User: What chemical problem does a binder face on bacillithiol system redox-active protein YtxJ, from Bacteroidota?

The target sequence, possibly a single domain, is: MWSYTTDVDISSINSEAKPVVIIKHSNRCSISSVALNRLLESQAELDQSAHVILIDVVANRSNSLLLASHLGVDHESPQVIVLKNNEVVYVASHMGIKPSIILSYL

The starting 77-residue minibinder is: RPPSELLEDIIDVLREMEANVNAVRLSAKMLLANVKTEGARRLVREIDAARRADTIITAFRRFFERNPELMYILYHD

In silico complex, binder last:
């Protein structure tokens, strides 16, 4: 079970040793709930291959927007961002979020 | 994006899980959770009674084809 990040510290995100998977999620959005459920079905594989950071974009709006600005990735919800070697290597949003594709980048 | 494109994106996801009727049922009900109309309540009852995933997907598509503006509720942030 992934826990929400309560305070996003962009400078602490490091994907050199292991990929980082950032999941932006809204509990107000039905699409986001379905996407998270599909990701949770692959939680064991994702946790084995990456550090997963789950962000509640409703509770952390300004941090979510700061992260978008820092990474150069337009904010979306739901959205998955994959980082390797401190670079964005993959982004998916809404119904484009597919666990098998995310895993292929890890 | 027009409602018809948003609907097809959702239908594609439901079809990906079509081998598991319970996964389709759960996902369809989660998507309808914020749609507070009498028609949506009837759709949820139809989904609960359905024995086949294709029945659920057909009913879901028909509802949103008849009520395209309600698609935006599903994408509400």
């Amino acid at each position: 079970m992934w826990s929400y990040t309560t305070d996003v510290d962009i400078s602490s995100i490091n994907s050199e040793a292991k990929p980082v998977v950032i999941i932006k999620h809204s509990n107000r959005c039905s699409i986001s709930s379905v996407a998270l459920n599909r990701l949770l079905e692959s939680q064991a594989e994702l946790d084995q291959s990456a550090h997963v950071i789950l962000i509640d974009v409703v509770a952390n709006r300004s941090n979510s927007l700061l992260l978008a600005s820092h990474l150069g990735v337009d904010h979306e919800s739901p959205q998955v961002i994959v980082l390797k070697n401190n670079e964005v290597v993959y982004v998916a949003s809404h119904m484009g979020i597919k666990p098998s594709i995310i895993l292929s980048y890890l | 994006r027009p409602p018809s494109e948003l609907l097809e994106d959702i239908i594609d996801v439901l079809r990906e899980m079509e081998a598991n009727v319970n996964a389709v049922r759960l996902s369809a009900k989660m998507l309808l959770a914020n749609v507070k109309t009498e028609g949506a309540r009837r759709l949820v009852r139809e989904i609960d009674a359905a024995r086949r995933a294709d029945t659920i997907i057909t009913a879901f598509r028909r509802f949103f084809e008849r009520n395209p503006e309600l698609m935006y509720i599903l994408y509400h942030d």

Model: The site spans helix and loops, mixing nonpolar side chains with polar and positively charged ones. Covering nonpolar surface releases water, but any polar group buried along the way needs a new partner. All structures and outcomes here are computed, and none comes from an experiment. The starting design has no reliably modelled position on the target.

User: What does N34V do, in a loop of the binder?

Model: Predicted affinity falls. Valine removes an amide that can form hydrogen bonds, but neither design docks convincingly, so no contact explains the drop.

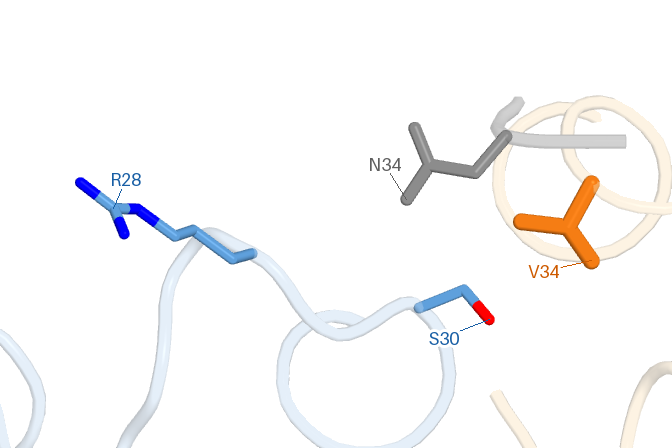
N34V near target R28 and S30, with the old side chain gray, the new one orange and target residues blue. Dashes in these pictures mark polar contacts in a single prediction; the text goes by what most predictions agree on, which may be fewer bonds.

User: And Y75A, in the binder's fifth helix?

Model: It is predicted to weaken binding. An aromatic side chain shrinks to a methyl group, but the complex is too uncertain to show why that matters.

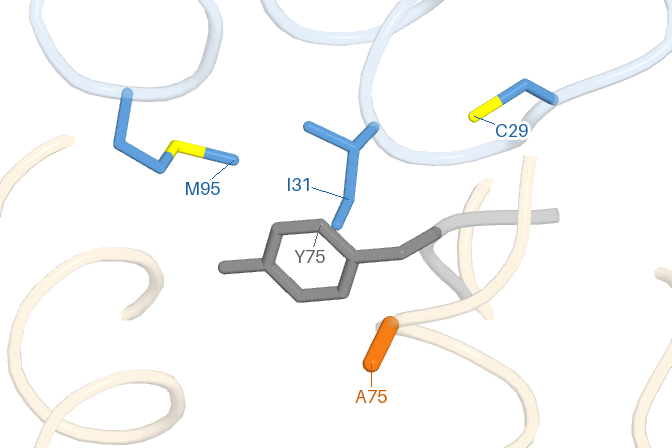
Y75A with target C29, I31 and M95.

User: What about Y75I?

Model: This is also a poorer predicted binder than the start. Isoleucine keeps more nonpolar bulk than alanine, yet the binder's placement stays unresolved.

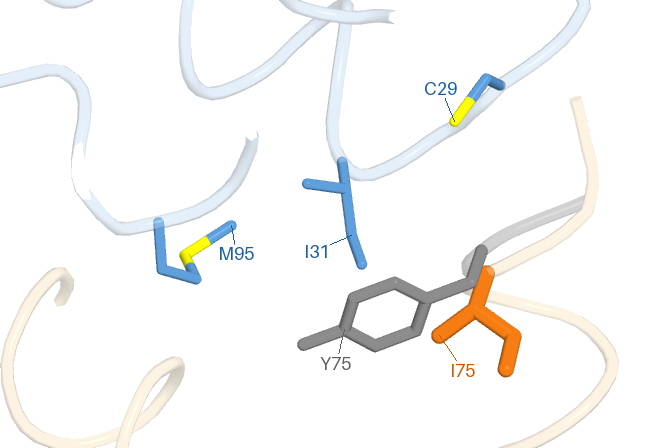
Y75I beside target C29, I31 and M95.

User: How does V13W fare, in the first helix?

Model: Predicted affinity rises, and this design becomes the current lead. A well-defined complex appears, with W13 lying against target I31, V34, A35, R38 and M95. Its broad indole ring probably bridges the nonpolar surface between the target's helix and loop, which valine is too small to span.

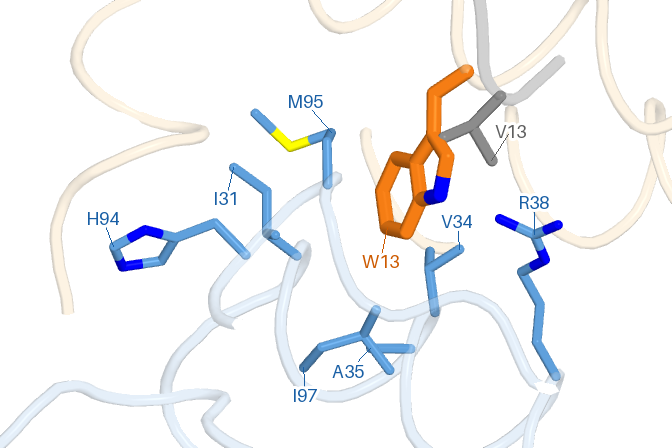
V13W among target I31, V34, A35, R38 and M95.

User: What does Y75R do to that lead?

Model: Predicted binding is essentially unchanged, so the lead stays. Tyrosine rests on target I31 and M95, whereas arginine only grazes C29 and I31. Binder L74 loses a backbone hydrogen bond to target S30, while binder H76 gains contact with target I31 and H94, including a hydrogen bond to H94. These shifts may cancel out.

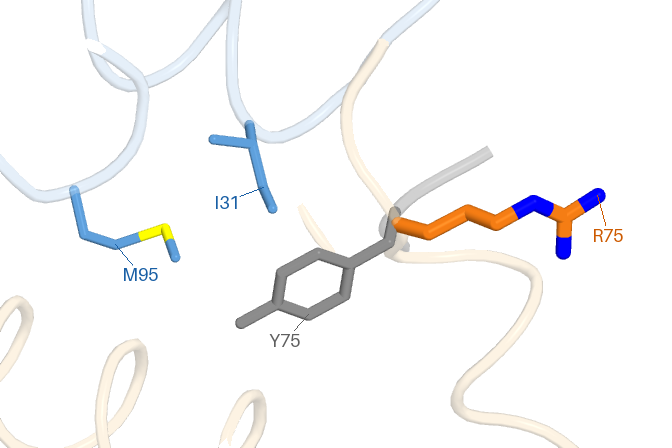
Y75R with target I31 and M95.

User: What about E16L/L26V, in the first and second helices?

Model: The pair is computed to be unfavorable, and the docking becomes uncertain. In the lead, E16 forms salt bridges with target R38 and K98, while L26 just brushes target N37. Losing the negative charge is a plausible cause, but the replacements are not tested separately.

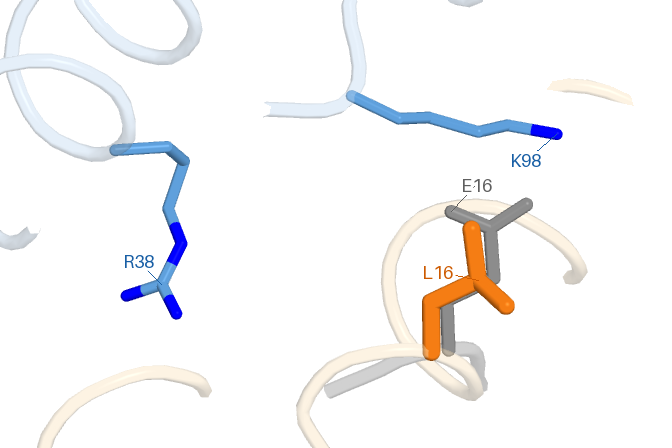
E16L beside target R38 and K98.

User: And I10L, in the first helix?

Model: Predicted affinity holds about level, and isoleucine stays. It lightly contacts target I31 and M95, while leucine sits more firmly on M95. Binder W13 also gains hydrogen bonds to the backbone of target M95 and I97, though these extra contacts bring no clear predicted benefit.

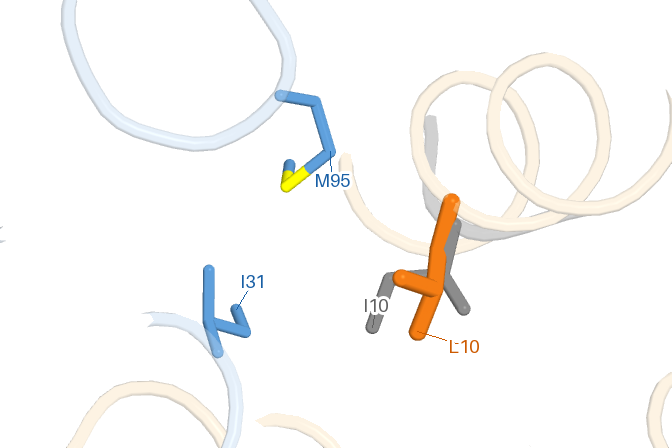
I10L with target I31 and M95.

User: What happens with W13L?

Model: Predicted binding is sharply reduced. Tryptophan's contacts across the target's helix and M95 give way to an unresolved complex. Leucine is hydrophobic too, so the ring's size and flat shape probably matter.

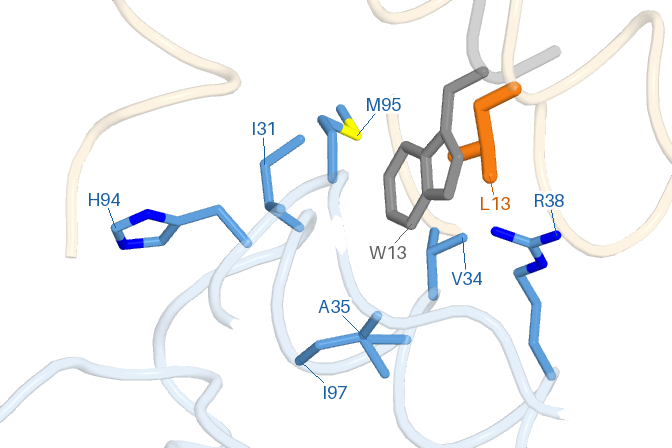
W13L among target I31, V34, A35, R38 and M95.

User: How about L31I, in the second helix?

Model: Predicted affinity falls steeply. Binder L31 nestles against target S30, I31 and V34, and with isoleucine no dependable arrangement remains. The two are isomers, which suggests a need for leucine's particular shape, branching farther from the backbone.

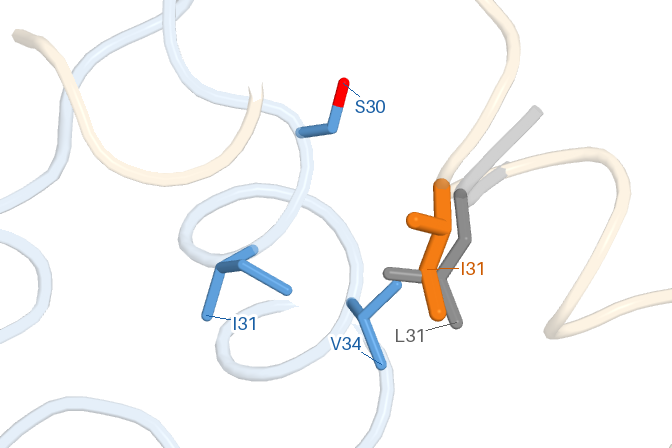
L31I facing target S30, I31 and V34.

User: What does N34L do in the binder's loop?

Model: It is predicted to weaken binding greatly, and the model no longer places the binder reliably. N34 makes only glancing contact with target R28, too little to explain the loss. Since valine is also unfavorable in the predictions, this loop may need asparagine's polarity or backbone preferences.

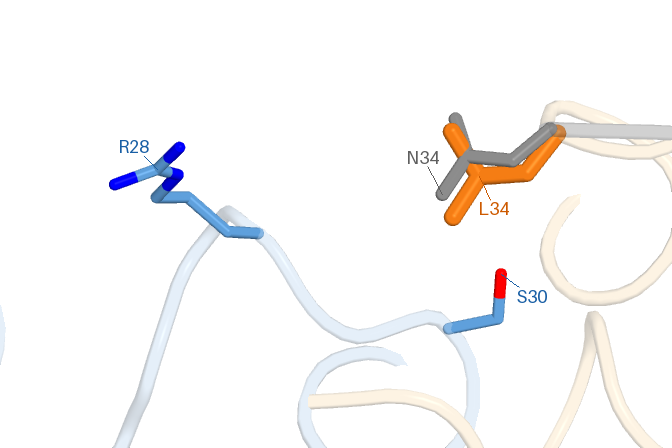
N34L near target R28 and S30.

User: And S27E, in the second helix?

Model: Predicted binding is greatly improved, making this the current lead. Glutamate keeps serine's contact with target V34 and adds a salt bridge to R38, so its reach and charge probably account for much of the gain. Elsewhere, binder D9 meets target M95, the backbone of W13 hydrogen-bonds to target R38, and binder N34 hydrogen-bonds to the backbone of target R28.

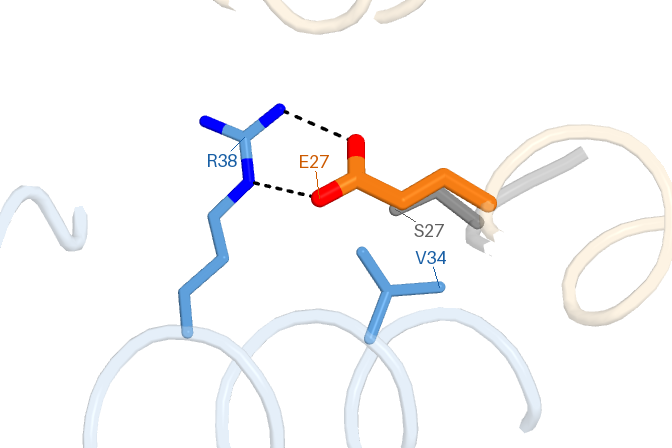
S27E with target V34 and R38.

User: How does L31V fare on this design?

Model: It is a far poorer predicted binder, with no trustworthy docking. Binder L31 here contacts target I31 and V34, and its backbone hydrogen-bonds to target S30. Valine is shorter and, like isoleucine, branches next to the backbone, so it probably cannot reproduce that fit.

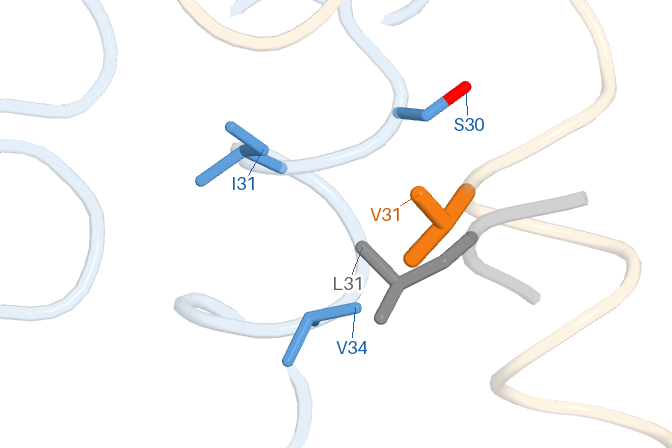
L31V facing target S30, I31 and V34.

User: What about M17Q/Y75A, in the first and fifth helices?

Model: Predicted affinity rises, and both replacements enter the current lead. Glutamine lies against target R38 as methionine does. Tyrosine covers target I31, H94 and M95, whereas alanine only skims C29 and I31. Binder L31 gains packing against target S30, while binder D9 leaves target M95 and binder L74 loses backbone hydrogen bonds to target S30 and I31.

These contacts do not readily explain the gain, and neither replacement can take the credit. Y75A alone is computed to be unfavorable, but that is in the starting design, a different setting.

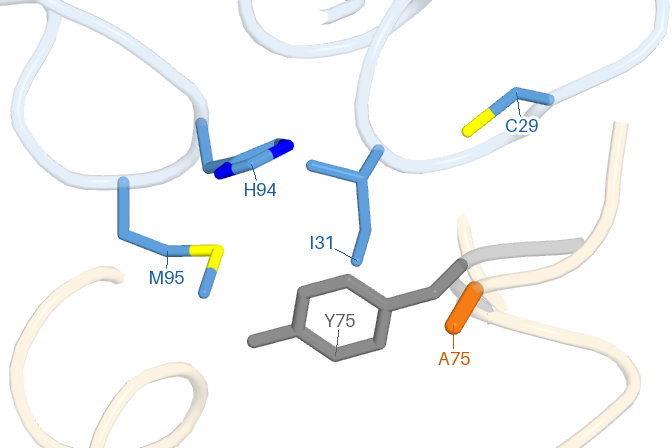
Y75A with target C29, I31, H94 and M95.

User: What does L31R do?

Model: Predicted binding is heavily reduced, and the complex loses definition. Leucine's snug contact with target S30, I31 and V34 is a poor match for a long, charged side chain. Together with isoleucine and valine, this suggests that the position needs both nonpolar character and the right shape.

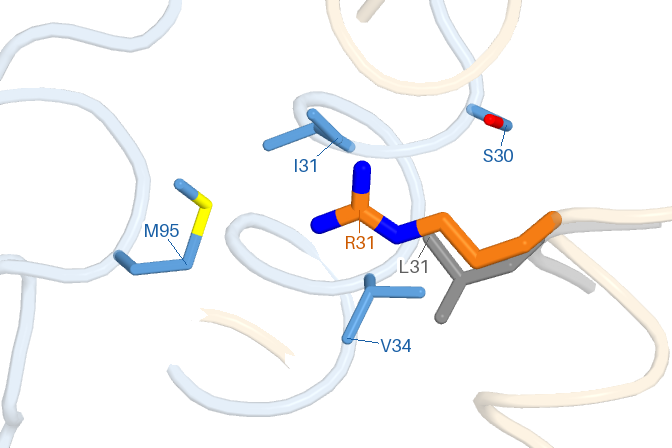
L31R laid onto the earlier design's pose, with target S30, I31, V34 and M95.

User: And W13D?

Model: It is computed to be strongly unfavorable, leaving the binder without a credible placement. Aspartate could in principle pair with target R38, but it probably cannot stand in for a ring that also covers I31, V34, A35 and M95.

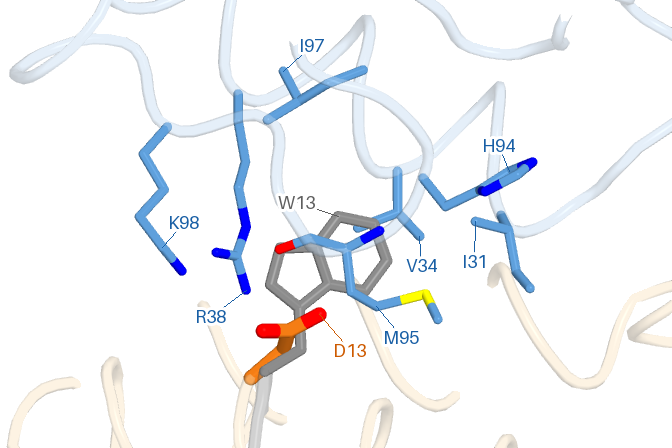
W13D laid onto the earlier design's pose, with target I31, V34, R38 and M95.

User: What happens with W13A?

Model: Predicted affinity drops sharply, although a complex is still modelled. The backbone hydrogen bond to target R38 survives, but all the ring's packing disappears. Binder L31 also loses packing against target S30, and binder N34 its hydrogen bond to target R28. New contacts from binder L6, D9 and E16 to target I31, M95 and K98, respectively, do not compensate. As with leucine and aspartate, the likely problem is too little nonpolar coverage.

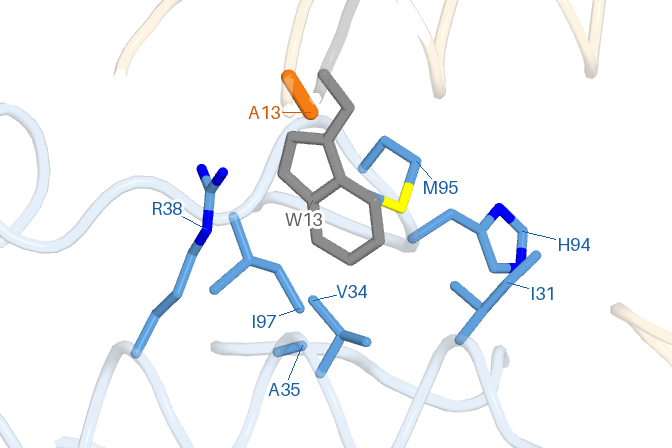
W13A among target I31, V34, A35, R38 and M95.

User: Which design is best overall?

Model: The one carrying V13W/M17Q/S27E/Y75A. It is a far better predicted binder than the start, and its interface is modelled with confidence.

Its sequence is: RPPSELLEDIIDWLREQEANVNAVRLEAKMLLANVKTEGARRLVREIDAARRADTIITAFRRFFERNPELMYILAHD

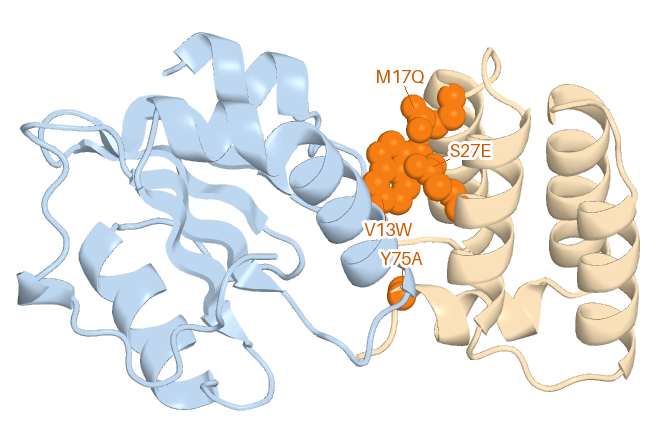
The whole final complex, with the target pale blue, the binder pale orange and side chains that differ from the start as orange spheres.

User: So what does this target want from a binder?

Model: The predictions favor a nonpolar center flanked by acidic side chains, supplied mainly by the binder's first two helices. They favor tryptophan at binder position 13, spanning target I31, V34, A35, R38 and M95, and leucine at 31, against target S30, I31 and V34. Binder E27 pairs with target R38, and E16 with both R38 and K98, though the evidence for E16 comes from a double replacement. Asparagine is favored at binder position 34, where it hydrogen-bonds to the backbone of target R28.

Around these, binder I10 meets target I31 and M95, with leucine about as good in the predictions. Binder Q17 rests on target R38, and binder M30, never varied, on target S33, V34 and N37. Position 75 appears tolerant once W13 is present. The predictions argue against smaller side chains at binder position 13, isoleucine, valine or arginine at 31, and valine or leucine at 34.